# Replacements in a minibinder against a cytochrome P460 domain-containing protein

The target is a cytochrome P460 domain-containing protein from Nannocystis.

Target sequence: MSTRRRAAIAALAALVPGVVPAGCEEPLQPVSEPPTLLAEAGDYTMWARPKNRAERQPVVAPHGGFVDIYINDVVVADQAMVLPEGLPAWSDEAMVVLAGYDAMEGGSLVQVAVMQKQAGVWAWEQYDGSSEEPRFSGRPDVCVGCHSAGEDFIRSFRLPDPPPEE

Starting binder: NFDDNNLTEEQELELQRLILKFAKEYREEYGSGDNDDDDVEAALREFLRERGIDADAFLIIFPIDMITRVVNASDEDFQRMVDIYQ

The predicted pose of the binder on its target:
Amino acid sequence: MSTRRRAAIAALAALVPGVVPAGCEEPLQPVSEPPTLLAEAGDYTMWARPKNRAERQPVVAPHGGFVDIYINDVVVADQAMVLPEGLPAWSDEAMVVLAGYDAMEGGSLVQVAVMQKQAGVWAWEQYDGSSEEPRFSGRPDVCVGCHSAGEDFIRSFRLPDPPPEE
Amino acid sequence: NFDDNNLTEEQELELQRLILKFAKEYREEYGSGDNDDDDVEAALREFLRERGIDADAFLIIFPIDMITRVVNASDEDFQRMVDIYQ
């Protein structure tokens, strides 16, 4: 009859040490899955596009096909910064979404790739078509490896350079 | 499987050009459109083996469904890819 459940959201308060009669429990709230990066992005099609990549881009691989690139307000603000030393790294909560299509115009959505910087560390998700289950999530070695060639892991556009001194 | 999965931009570009070469040859022999992943993968694995490339590692980075989309692209879209990566 041992029915100790950690998962019950029935949340019930602070609990007794060593014995679990009533009151507070561990966990004090259920372990829920965090929102996906895609869910946090929301309607990314309303986001800005990178200035030199505002049009759909043909890509052979690994995001094969034709991609639309979207950037959130954090990336937009970072790109507008004018610092004497340039911007050395993207800010936390920066997000980039690639929406992949099977044709240059129109086409069907065949892939969505998302990356977000979380407390100094990038996380990735990749989805097939409009699936709600990611094909890859977290820090997959293949994502980290290819993206390490970018400027702070972003490959589609560059960090702002220092302004000319003279 | 590439041990560290690190590709330079130059290495990645060369592999993308190799994919286009494969796709061009495949399309010439079997036609474009409606090719399925299994048939494309078998041909790609042979193409990679002939060149000494580890196909399992290659396909982790460049999944077969993406390569098949390149093979199946319209003539106009395929030529656009070729023009950009040449």

Every structure and binding outcome described here is computed rather than measured.

## Design 1: V70I

Val70, in the binder's fourth helix, rests against target Val60 and is replaced by isoleucine. Predicted affinity improves greatly, and this design becomes the parent, the sequence on which further replacements are made. Ile70 still meets Val60, while the binder shifts and its Ala73 gains contact with target Phe66. The extra carbon probably fills this hydrophobic junction better.

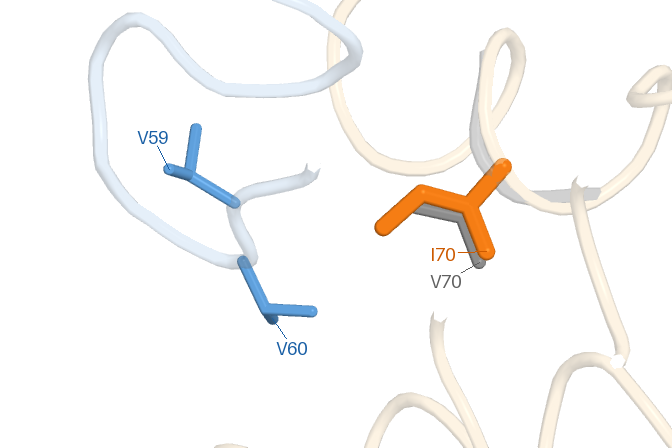
V70I beside target Val59 and Val60 (blue), with the old side chain gray, the new one orange, and the old binder superposed on the new pose. Only one of the repeated predictions is pictured each time, with dashes for its possible hydrogen bonds; the discussion ignores those that don't recur across predictions.

## Design 2: A73V

Ala73, the binder loop residue now touching target Phe66, becomes valine. According to the structural model, binding is essentially unaffected, so the parent stays. Val73 keeps the Phe66 contact. Binder Phe62 gains contact with target Pro62 while binder Met81 loses target Pro58, changes that may offset each other.

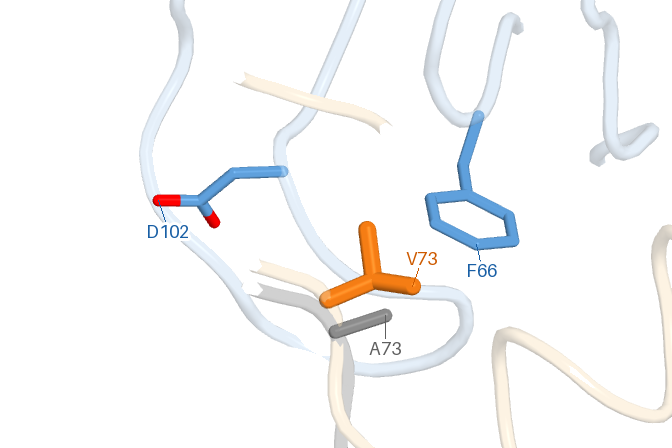
A73V with target Phe66 and Asp102.

## Design 3: D65L

Leucine replaces Asp65, a fourth-helix residue with no persistent target contact in the parent. The variant shows sharply reduced predicted binding and is discarded. It cannot be placed reliably on the target, so contacts offer no explanation, although the position may need a polar side chain.

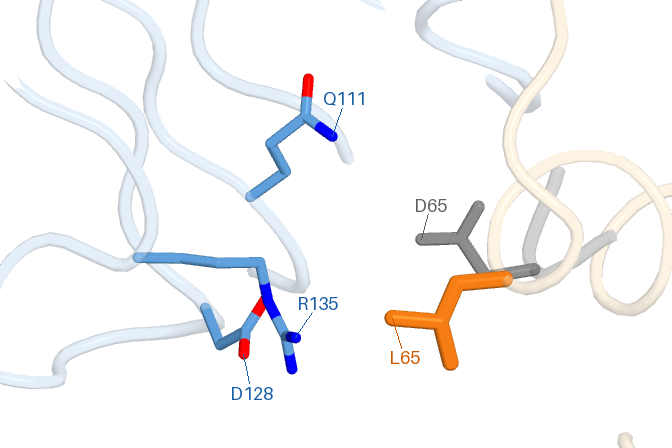
D65L with target Gln111, Asp128 and Arg135.

## Design 4: R80K

Arg80, in the binder's fifth helix, lies against target Met104 and becomes lysine. The change seems to do little to predicted binding and is not kept. Lys80 also meets Met104, suggesting that either long side chain serves, although binder Arg69 loses contact with target Asp102.

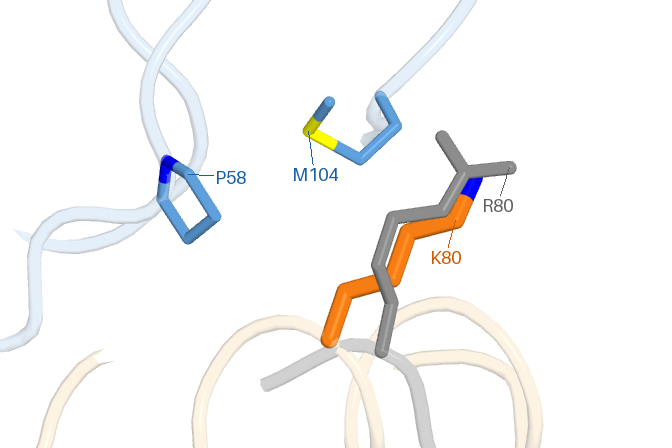
R80K with target Pro58 and Met104.

## Design 5: D4P

Proline replaces Asp4, which lies in the binder's N-terminal loop and has no stable partner on the target. Next to the parent, the variant is predicted to bind better, and it becomes the new parent. Pro4 only grazes target Cys146, which hardly explains the gain. Stiffening the loop or removing a negative charge may contribute.

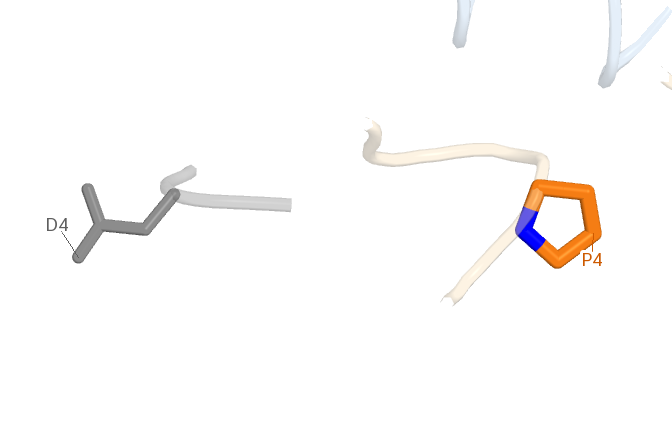
D4P, with the old binder superposed on the new pose and no target residue near enough to draw.

## Design 6: I19V and D65N

Ile19, which touches target Val60 from the binder's first helix, becomes valine, while binder Asp65, still without a lasting contact, becomes asparagine. Computed affinity improves, and both replacements are carried forward. Val19 stays on Val60, Asn65 finds no steady partner, and binder Phe62 joins the group around Val60. Subtle repacking or the loss of a charge could be responsible, but neither replacement can be credited alone.

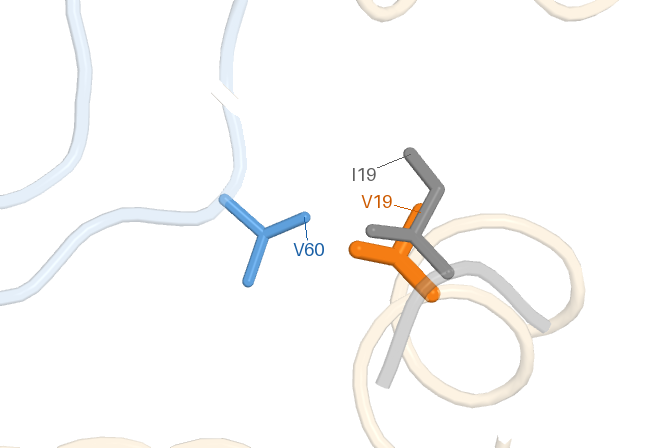
I19V with target Val60.

## Design 7: I84Q

Ile84, in the binder's fifth helix, sits against target Pro58 and becomes glutamine. The model leaves binding about where it was, and the parent is retained. Gln84 merely brushes target Gln57 and Pro58, so the original hydrophobic contact probably contributes little.

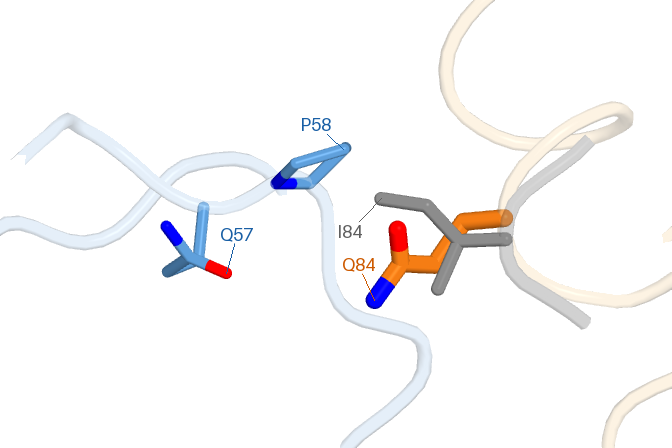
I84Q with target Gln57 and Pro58.

## Design 8: A73Y

Tyrosine replaces binder Ala73, the loop contact with target Phe66. The variant shows reduced binding in the prediction and is set aside. Tyr73 touches target Phe66 and Asp102 and hydrogen-bonds to the backbone of target Gly64. However, binder Arg69 loses Asp102, and binder Met66 trades Gly64 for target Pro62. The ring appears to displace useful neighbors at a site that tolerates the smaller valine.

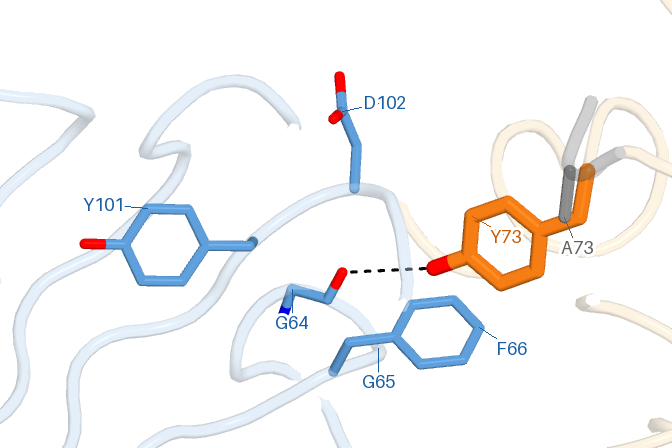
A73Y with target Gly64, Gly65, Phe66, Tyr101 and Asp102.

## Design 9: R69M

Methionine replaces Arg69 of the binder's fourth helix, which hydrogen-bonds to the target's Gly64 backbone and lies against its Asp102 and Val110. The change seems to hurt predicted binding, so arginine stays. Met69 touches target Gly64, Gly65, Asp102 and Val110 but cannot donate the hydrogen bond. Binder Pro63 gains contact with target Arg135, and binder Asn65 hydrogen-bonds to target Asp128, apparently without making up for the lost bond and positive charge.

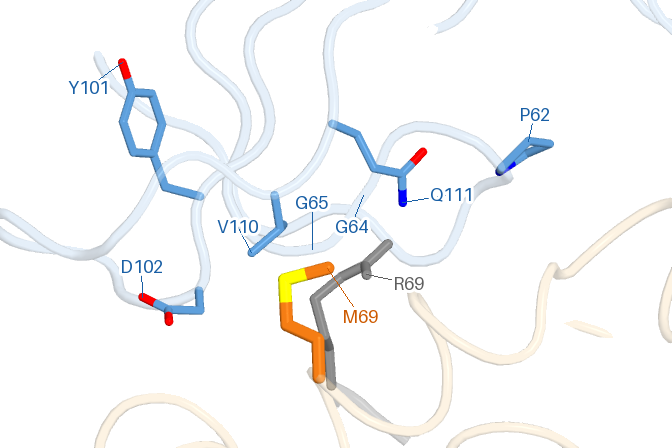
R69M with nearby target residues, including Gly64, Gly65, Asp102 and Val110.

## Design 10: L20R

Leu20, another first-helix contact with target Val60, becomes arginine. Compared with the parent, the variant is predicted to bind far worse, and it is dropped. No reliable bound arrangement emerges, plausibly because a charged group is costly to bury in the hydrophobic cluster around Val60.

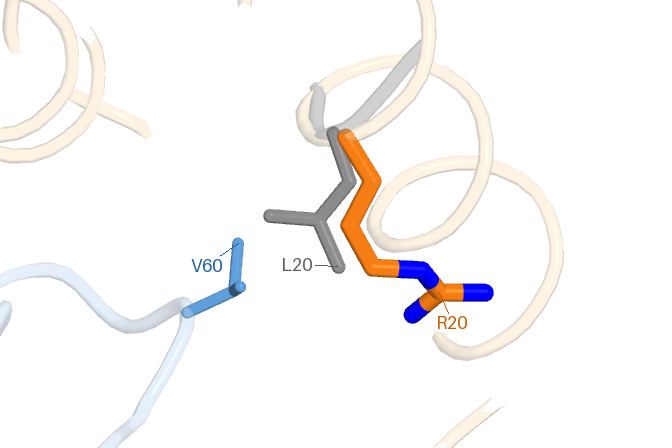
L20R with target Val60, the variant superposed on the parent's pose.

## Design 11: N5V

Valine replaces Asn5, an N-terminal loop residue of the binder that skims target Asp141, Gly145 and Ser148. Predicted affinity is essentially unaltered, and the parent stands. Val5 makes only glancing contact with target Gly145 and Cys146, so neither side chain seems to contribute much.

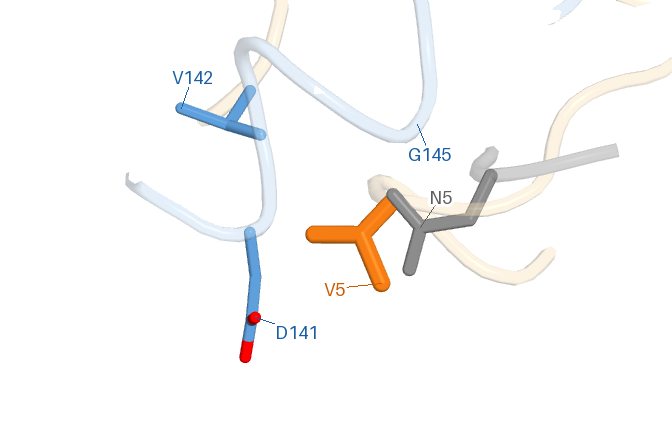
N5V with target Asp141, Val142 and Gly145.

## Design 12: M66A

Met66, in the binder's fourth helix, covers target Ala61 and Gly64 and is shortened to alanine. According to the model, this decreases binding, and methionine is retained. Ala66 scarcely reaches Ala61 and loses Gly64, probably leaving a gap against this target loop.

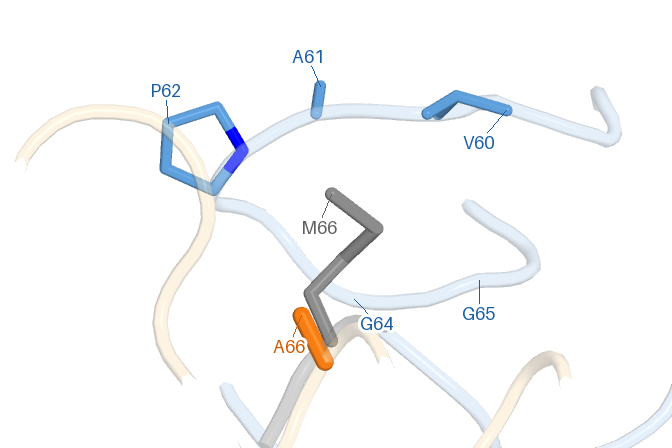
M66A with target Val60, Ala61, Pro62, Gly64 and Gly65.

## Design 13: R69Q

Glutamine replaces binder Arg69, the partner of target Gly64, Asp102 and Val110. The variant shows greatly reduced computed binding and is not adopted. Gln69 only lightly touches target Gly64, Gly65 and Val110, and binder Met81 loses target Pro58. Glutamine preserves neither arginine's hydrogen bond nor the packing that methionine offers, which may explain the larger penalty.

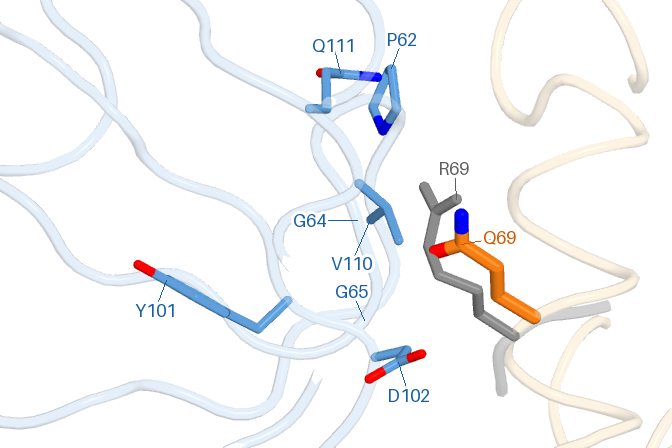
R69Q with nearby target residues, including Gly64, Gly65, Asp102 and Val110.

## Design 14: V19G

Binder Val19, in contact with target Val60, becomes glycine. The change appears to hurt predicted binding severely, so valine remains. The model finds no dependable placement for this variant. Unlike valine or isoleucine, glycine offers Val60 no side chain, and it may also destabilize the first helix.

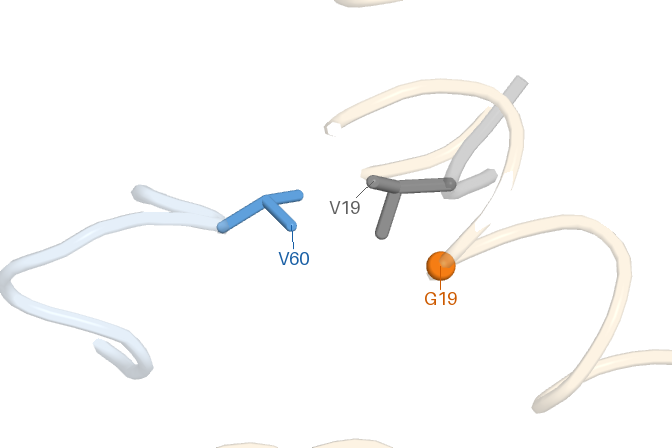
V19G with target Val60.

## Design 15: F62Y and R69N

Tyrosine replaces Phe62, a binder loop residue on target Val60, and asparagine replaces binder Arg69, which engages target Gly64, Asp102 and Val110. The variant is expected to bind worse than the parent, which is kept.

Tyr62 spans target Val60, Ala61 and Pro62, while Asn69 keeps the Gly64 hydrogen bond and the Asp102 contact but loses Val110. Among other rearrangements, binder Gln16 loses its hydrogen bond to the Val60 backbone, binder Met66 trades target Ala61 for Gln111, and binder Asn65 bonds to target Asp128. A cost from losing arginine would fit the other replacements at position 69, but the two effects cannot be separated.

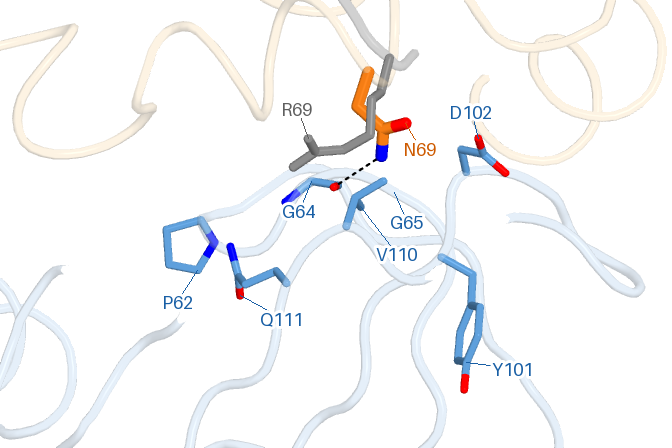
R69N with nearby target residues, including Gly64, Asp102 and Val110.

## The resulting binder and the target's preferences

Design 6, carrying D4P, I19V, D65N and V70I, is the best overall. Its interface is modelled with confidence, and its predicted binding is far better than that of the starting binder.

Final binder: NFDPNNLTEEQELELQRLVLKFAKEYREEYGSGDNDDDDVEAALREFLRERGIDADAFLIIFPINMITRIVNASDEDFQRMVDIYQ

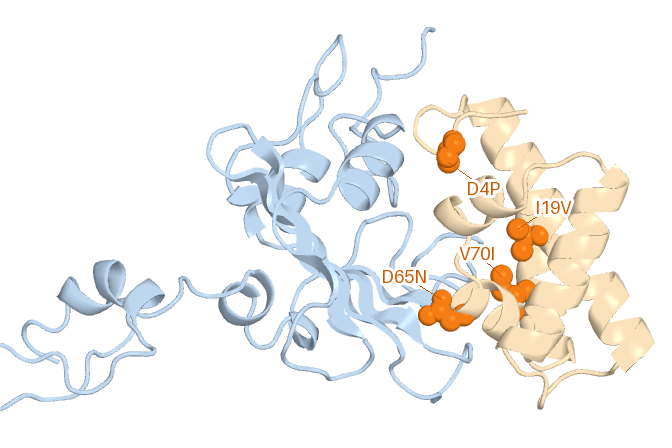
The final complex, with the target pale blue, the binder pale orange, and side chains that differ from the start as orange spheres.

The predictions favor a hydrophobic enclosure for target Val60, built from binder Val19, Leu20, Phe62, Ile70, Met81 and Tyr85, with binder Gln16 and Tyr85 hydrogen-bonding to its backbone. Isoleucine is preferred over valine at position 70, while glycine at 19 and arginine at 20 are strongly disfavored.

Around target Gly64, they favor the reach of binder Met66 and the combination of length, charge and hydrogen bonding in binder Arg69. Binder position 73 is best kept small against target Phe66, and position 65 polar rather than leucine. Proline is favored at position 4 despite minimal contact, whereas positions 5, 80 and 84 tolerate the replacements tried.